Researcher: The target is a formylmethanofuran dehydrogenase subunit E domain-containing protein from Eubacteriales: MGQFIRVKDRDTVLEISYEDMIKYHGRFNIGGVALAFKALELGFQRTVPPGEIPERNKISFVSALGESATGVVDAVEMATRAVSRGAMSTDMDFGRDVNAPSNPDGGKFYFEVTYDGKKIGLSVKAGLIPEEFTGLLTIAMSRHLNWEEMQRLQEVKEEIATLVMSKEAEELFDIHQL

The starting design is a 67-residue minibinder: MTEDELIQKFKQMIAYAASFNGKPLSYRAVVDGDTLYVLVFDKDGNLVEVLEYEKEKVLDFVRKQLQ

Computed backbone of the complex, before any changes:
């Protein structure tokens, strides 16, 4: 509680917290919610003119993790309505040439934030995504996870979210000038 | 959240993990007493796997993760 970003929706300034995004998404893909919050925070810091609050309808977002990363998709939609406005992409190809952690399906932990024509790429730093997370997903490629593995996968997502929210956004991402 | 809603969320968690396989599978949940069965079907509708869970453990787990 206490961390938030601001967007302007016409005449209204909205303070949108990480907890508000959780109210929208739930906790299923909580790691993605946390990452999206930090990506928006840093993306706004680097693309929005100093002293301005970003206009909600001028924000676009790319997630190279793909459609399955619904925590990212929901957090971005809640904060910016980019999905509803046709300004959100989940095309994994955006991450093809980026050095970033990968899920076994080829999805990359790489995001782009665009505000009013200014664009920045944000890749999650090496080592931040636990090997246990991707290991469980790799097992899931060959068979269904058993009860303990399902439980552990969800716990690891919670651990990722806690870690992400404990760090400054600059500790989480390598920045790509685009 | 009803028991059926909790079971549907659990199916989504299974489907999410399995999506990394790329196979077009579908799932049906069946409760029999204390056991939750998740029936796995291929694209042609053939039953290819039956997963078995203790129902109350699943329900308790899903409640905690969605709060």
């Amino acid at each position: 509680m206490g961390q938030f970003i601001r967007v302007k929706d016409r005449d209204t300034v909205l303070e949108i917290s990480y907890e508000d995004m959780i109210k929208y998404h739930g906790r299923f893909n909580i790691g993605g919610v946390a990452l999206a919050f930090k990506a928006l925070e840093l993306g706004f810091q680097r693309t929005v003119p100093p002293g301005e609050i970003p206009e909600r309808n001028k924000i676009s977002f790319v997630s190279a993790l793909g459609e399955s990363a619904t925590g990212v998709v929901d957090a971005v939609e809640m904060a910016t309505r980019a999905v509803s406005r046709g300004a959100m992409s989940t095309d994994m190809d955006f991450g093809r040439d980026v050095n970033a952690p990968s899920n076994p399906d080829g999805g990359k932990f790489y995001f782009e934030v665009t505000y009013d024509g200014k664009k920045i790429g944000l890749s999650v730093k090496a080592g931040l995504i636990p090997e246990e997370f991707t290991g469980l997903l790799t097992i899931a490629m060959s068979r269904h996870l058993n009860w303990e593995e399902m439980q552990r996968l969800q716990e690891v997502k919670e651990e990722i979210a806690t870690l992400v929210m404990s760090k400054e956004a600059e500790e989480l991402f390598d920045i790509h000038q685009l | 959240m009803t028991e059926d809603e909790l079971i549907q969320k659990f199916k989504q968690m299974i489907a999410y993990a399995a999506s990394f396989n790329g196979k077009p599978l579908s799932y049906r949940a069946v409760v029999d007493g204390d056991t939750l069965y998740v029936l796995v079907f291929d694209k042609d509708g053939n039953l290819v796997e039956v997963l078995e869970y203790e129902k109350e453990k699943v329900l308790d787990f899903v409640r905690k993760q969605l709060q």

Where does it sit?

Modeller: Its first helix lies against target Phe28, Leu137, Met141 and Met150, its strands meet the loop residue His144, and its second helix covers Trp147 and Gln154. All structures and binding effects here are computed estimates, untested by experiment.

Researcher: The first candidate pairs Y16F with F20N in the binder's first helix. Tyr16 rests on target Phe28 and Ser68, and Phe20 on Asn103, Asp105 and Leu137.

Modeller: The predicted effect is negative, so the starting design remains the incumbent, the best so far. No reliable pose emerges. Losing either the hydroxyl at 16 or the ring at 20 could be responsible.

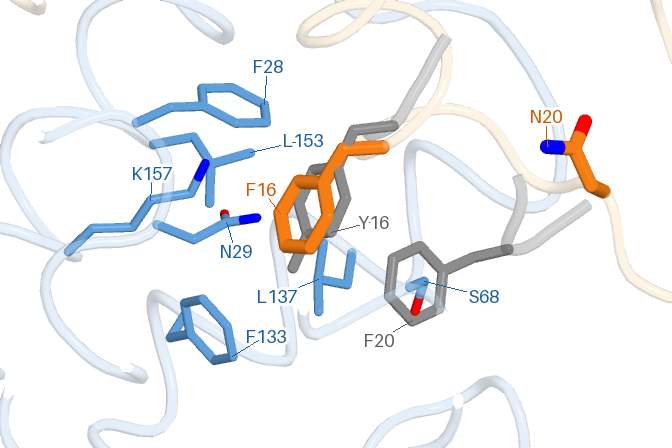
Y16F and F20N, with old side chains gray, new ones orange and target residues, including Phe28, Ser68 and Leu137, blue. Throughout, dashed lines are the polar contacts of just the one model drawn; the discussion ignores those that don't recur across predictions.

Researcher: What about L51K, in the third strand? Leu51 lies against target His144.

Modeller: That has a strongly negative predicted effect, and the binder cannot be placed with confidence. A charged lysine is probably a poor replacement for a nonpolar surface against the histidine ring.

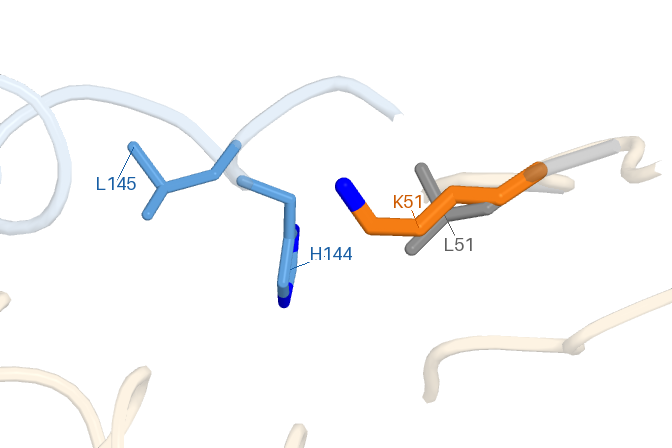
L51K laid onto the incumbent's pose, near target His144 and Leu145.

Researcher: And Y16T alone, replacing the ring that meets target Phe28 and Ser68?

Modeller: The prediction is negative, with an uncertain pose. Threonine is short and less suited to helices, so it may fail to span the gap that tyrosine fills.

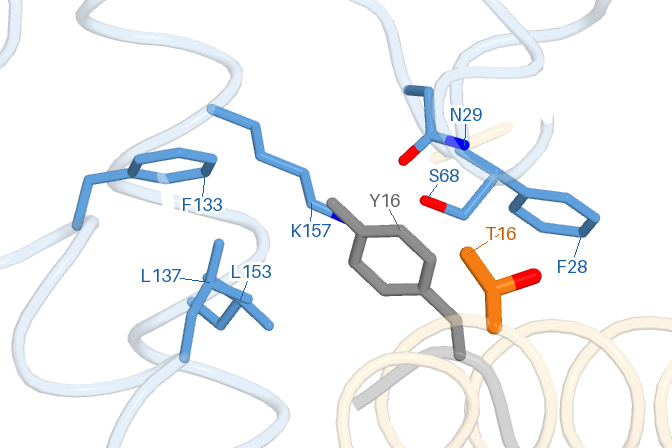
Y16T beside target Phe28, Asn29 and Ser68.

Researcher: Q65K changes a glutamine in the second helix that leans on target Gln154.

Modeller: The predicted effect is positive, making this the incumbent. Lys65 only grazes target Arg27 and Glu158. Binder Leu66 gains contact with Phe28 and Gln154, while Met13 leaves Gln154. A positive charge near Glu158 may help, though no salt bridge appears.

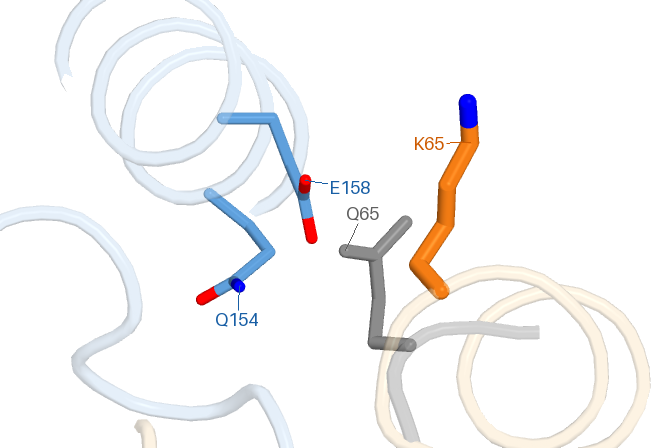
Q65K near target Gln154 and Glu158.

Researcher: How does M13Q fare? In the first helix, Met13 now touches target Phe28 and Met150.

Modeller: It comes out negative in the predictions. Gln13 keeps Met150 and hydrogen-bonds to Lys157 but loses Phe28, while binder Phe10 picks up Met150. The polar bond apparently cannot repay the lost hydrophobic packing.

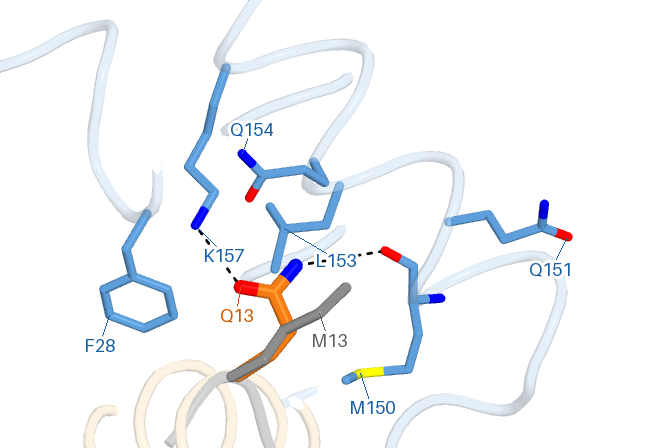
M13Q among target Phe28, Met150 and Lys157.

Researcher: Take K9M with N21S, both in the first helix. Lys9 has no lasting target contact; Asn21 touches target Met141 and hydrogen-bonds to its backbone.

Modeller: The predicted effect is strongly positive, and both substitutions enter the incumbent. Met9 has no stable contact either, Ser21 touches Met141 without the hydrogen bond, and binder Leu66 leaves Phe28. These contacts don't explain the gain, and neither substitution can be credited alone.

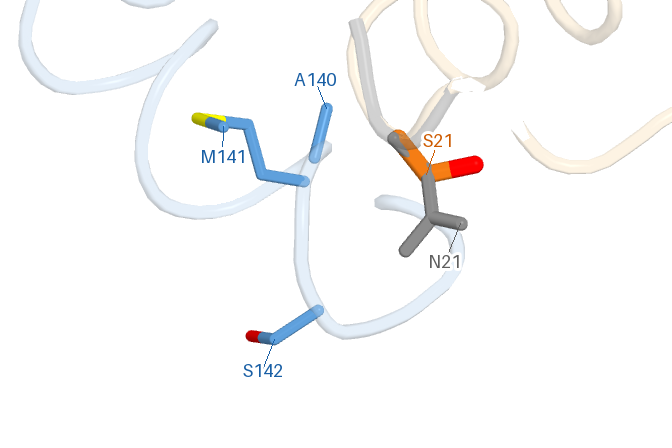
N21S beside target Ala140, Met141 and Ser142.

Researcher: Next is Y53D with F61W. Tyr53, in the third strand, and Phe61, in the second helix, both meet target Trp147; Phe61 also reaches Gln151 and Gln154.

Modeller: Together their predicted effect is strongly negative, leaving no dependable pose. Aspartate puts a charge where a ring met Trp147, and tryptophan may crowd the site. Either could do the damage.

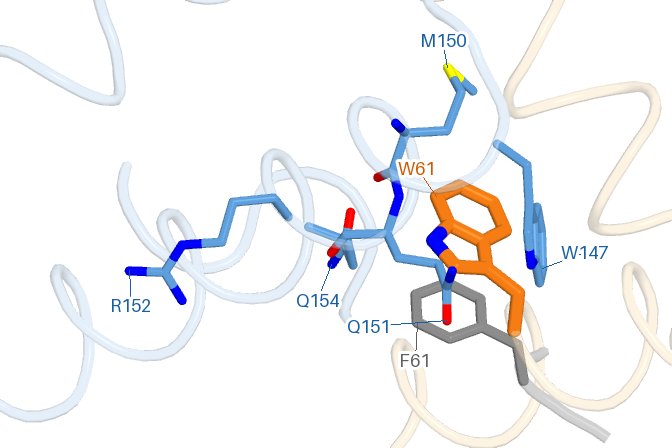
F61W laid onto the incumbent's pose, near target Trp147, Gln151 and Gln154.

Researcher: What if M13E accompanies F20M? Met13 sits on target Phe28 and Met150, and Phe20 on Asn103, Asp105 and Leu137.

Modeller: The pair is negative in the models. Glu13 keeps Phe28 and forms a salt bridge with Lys157 but gives up Met150, which binder Phe10 now touches. Met20 keeps Asp105 and Leu137 but loses Asn103. Reduced packing at either position may outweigh the salt bridge.

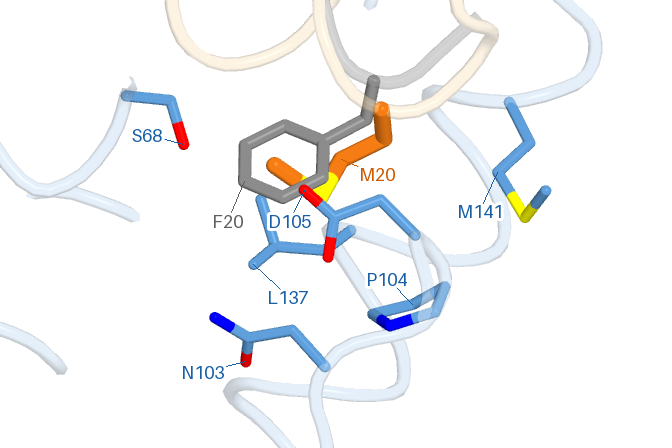
F20M near target Asn103, Asp105 and Leu137.

Researcher: E54P alters a third-strand glutamate that makes no persistent contact with the target.

Modeller: Here the predicted effect is positive, and Pro54 is carried forward. It settles against target Trp147. Binder Tyr53 gains contact with Asn146 and a hydrogen bond to the Leu145 backbone, and Phe10 reaches Met150. Proline rings pack well on aromatics, and its rigidity may also position Tyr53.

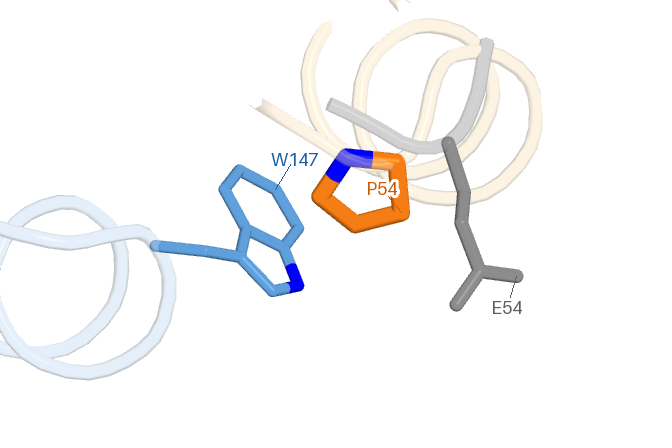
E54P beside target Trp147.

Researcher: E49D shortens another acid in that strand. Glu49 hydrogen-bonds to target His144.

Modeller: The predicted effect is neutral, and the incumbent keeps Glu49. Asp49 merely brushes His144, which suggests this hydrogen bond contributes little.

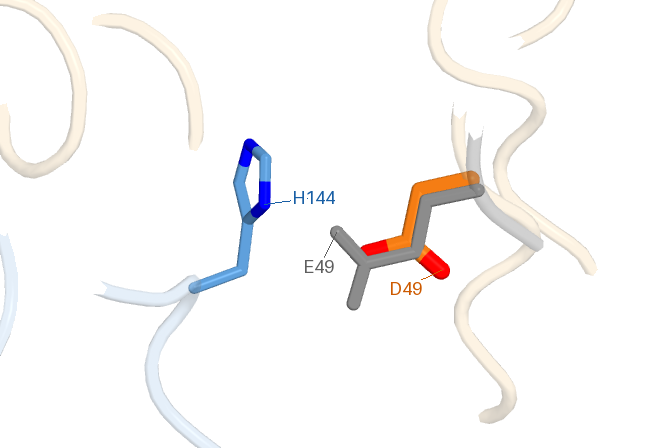
E49D near target His144.

Researcher: Does M13Q behave differently in the present incumbent, where Met13 still meets target Phe28 and Met150?

Modeller: Its predicted effect is again negative. Gln13 keeps Met150 and now hydrogen-bonds to Gln154. Binder Gln12 takes up Phe28, and Tyr16 loses Ser68. A different polar partner seems no better at replacing methionine's packing.

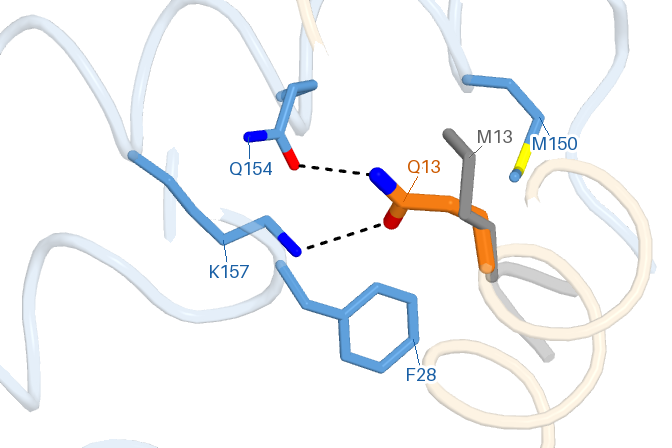
M13Q among target Phe28, Met150 and Gln154.

Researcher: Consider K65L, replacing the lysine that skims target Arg27 and Glu158.

Modeller: The models give a negative effect. Leu65 lies on Gln154, while binder Met13 loses Met150 and Tyr16 loses Leu153. Glutamine also touched Gln154 and trailed lysine, so the charge may matter more than that contact.

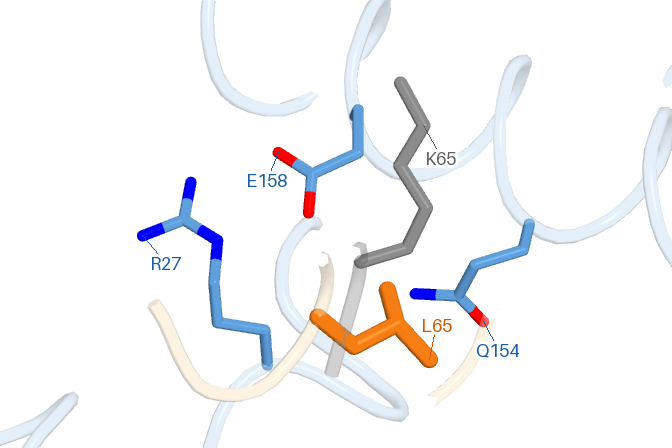
K65L near target Arg27, Gln154 and Glu158.

Researcher: And F10N? Phe10, in the first helix, rests on target Trp147 and Met150.

Modeller: The predicted effect is strongly negative, with no trustworthy placement. A small polar amide probably leaves those hydrophobic side chains poorly covered, and may also destabilize the helix.

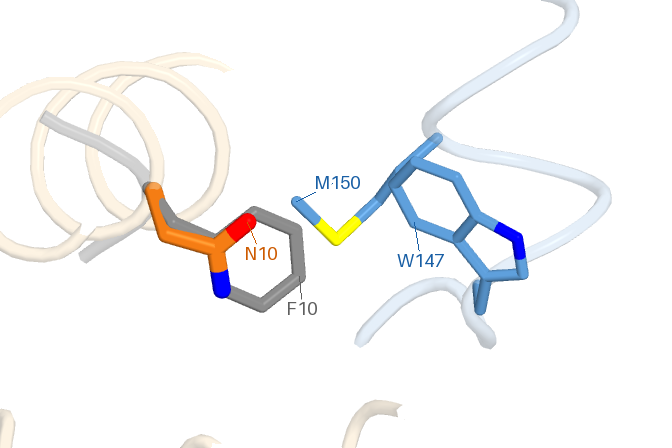
F10N beside target Trp147 and Met150.

Researcher: L51Q puts an uncharged polar side chain where leucine meets target His144.

Modeller: A large negative effect is predicted. Gln51 still touches His144, but binder Tyr27 loses both its hydrogen bond and its packing there, and Phe10 loses Met150. New contacts from Gln12 to target Phe28 and Tyr16 to Leu137 don't compensate. With lysine also unfavorable, the trouble looks like polarity rather than charge alone.

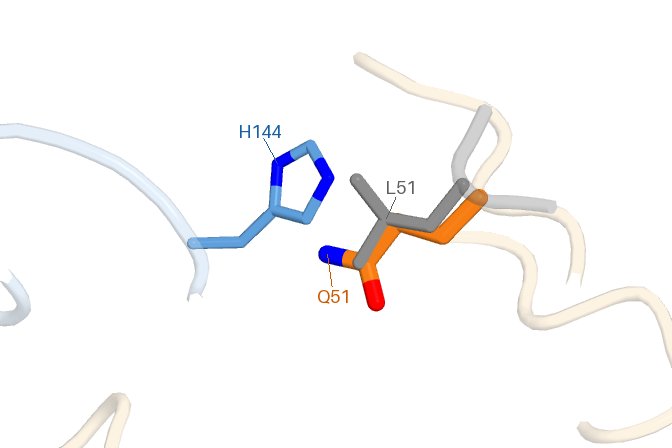
L51Q beside target His144.

Researcher: What about E3D with L51V? Glu3, in the first helix, has no regular target contact, and Leu51 has His144.

Modeller: The predicted effect is negligible, so the incumbent stands. Asp3 stays clear of the interface and Val51 keeps His144, although binder Tyr16 loses Ser68. Valine is nonpolar and suits strands, which may be why it is tolerated in this pair.

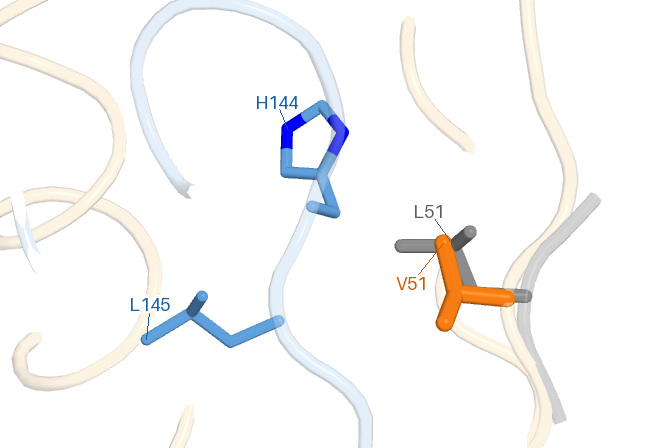
L51V near target His144 and Leu145.

Researcher: M13W places a larger side chain where methionine touches target Phe28 and Met150.

Modeller: This is strongly negative in the predictions. Trp13 keeps both partners, adds Leu153 and Gln154, and hydrogen-bonds to Gln154. Binder Met9 and Gln12 gain Phe28, and Tyr53 gains Met150. But further along the first helix, Tyr16 loses Leu153, Ala17 loses Leu145 and Phe20 loses Asn103. The bulky ring may lever the helix out of its seat.

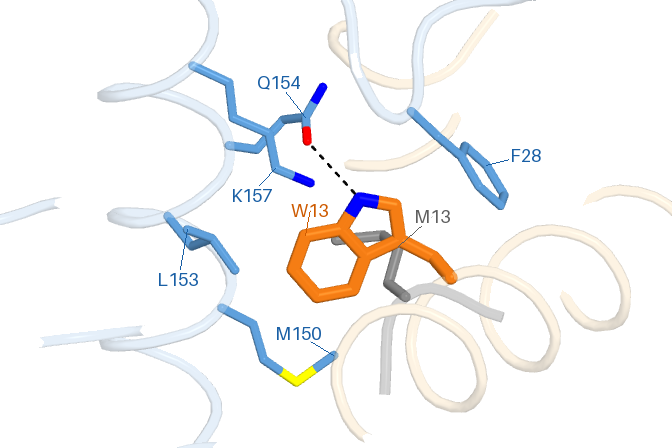
M13W among target Phe28, Met150, Leu153 and Gln154.

Researcher: Suppose M13Q and K65L come together, replacing the methionine on target Phe28 and Met150 and the lysine near Arg27 and Glu158.

Modeller: As with each alone, the predicted effect is negative. Gln13 retains only Phe28, Leu65 touches Gln154, and binder Tyr16 loses Leu153. Neither substitution appears to rescue the other.

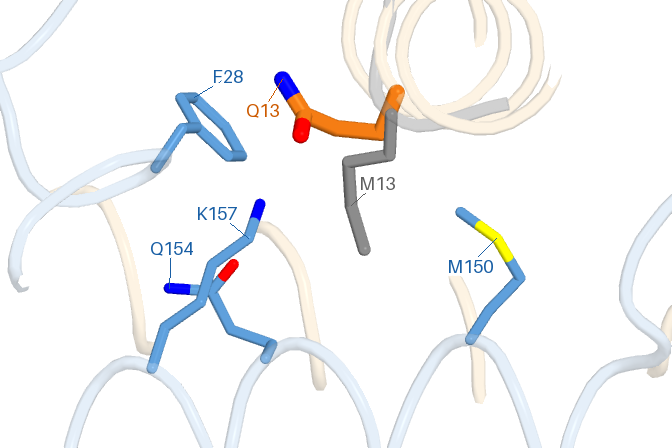
M13Q near target Phe28, Met150 and Gln154.

Researcher: Which design is best overall?

Modeller: The incumbent carrying K9M, N21S, E54P and Q65K. Its modelled interface is confident, and its predicted effect relative to the start is strongly positive.

Its sequence is: MTEDELIQMFKQMIAYAASFSGKPLSYRAVVDGDTLYVLVFDKDGNLVEVLEYPKEKVLDFVRKKLQ

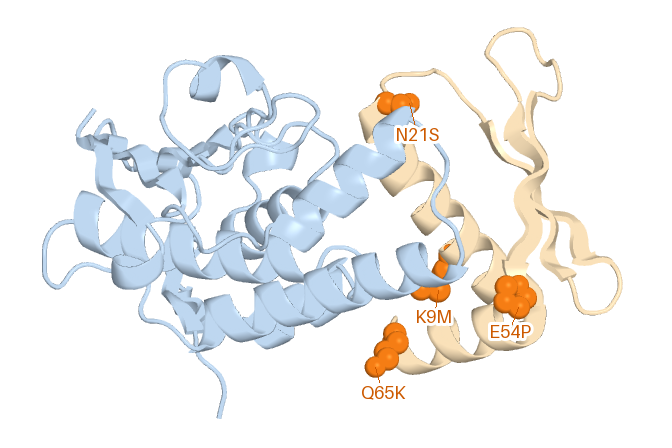
The final complex, with the target pale blue, the binder pale orange and side chains that differ from the start as orange spheres.

Researcher: What does this target want from a binder?

Modeller: The predictions favor hydrophobic cover for target Trp147 and Met150. Binder Phe10 touches both, and Tyr53, Pro54 and Phe61 gather around Trp147. Position 13 does best with slender, nonpolar methionine against target Phe28 and Met150, and position 16 with tyrosine beside Phe28. Target His144 prefers leucine or perhaps valine at binder position 51, alongside binder Tyr27, while the acid at 49 can be shortened.

At the edge, the models favor lysine at 65. Met9 and Ser21 are supported only as a pair, and Phe20, Tyr53 and Phe61 are worth keeping, though each was changed only in combination. The predictions argue against polar side chains at 10, 13 and 51, threonine at 16 and tryptophan at 13, even where a substitution offers a new hydrogen bond.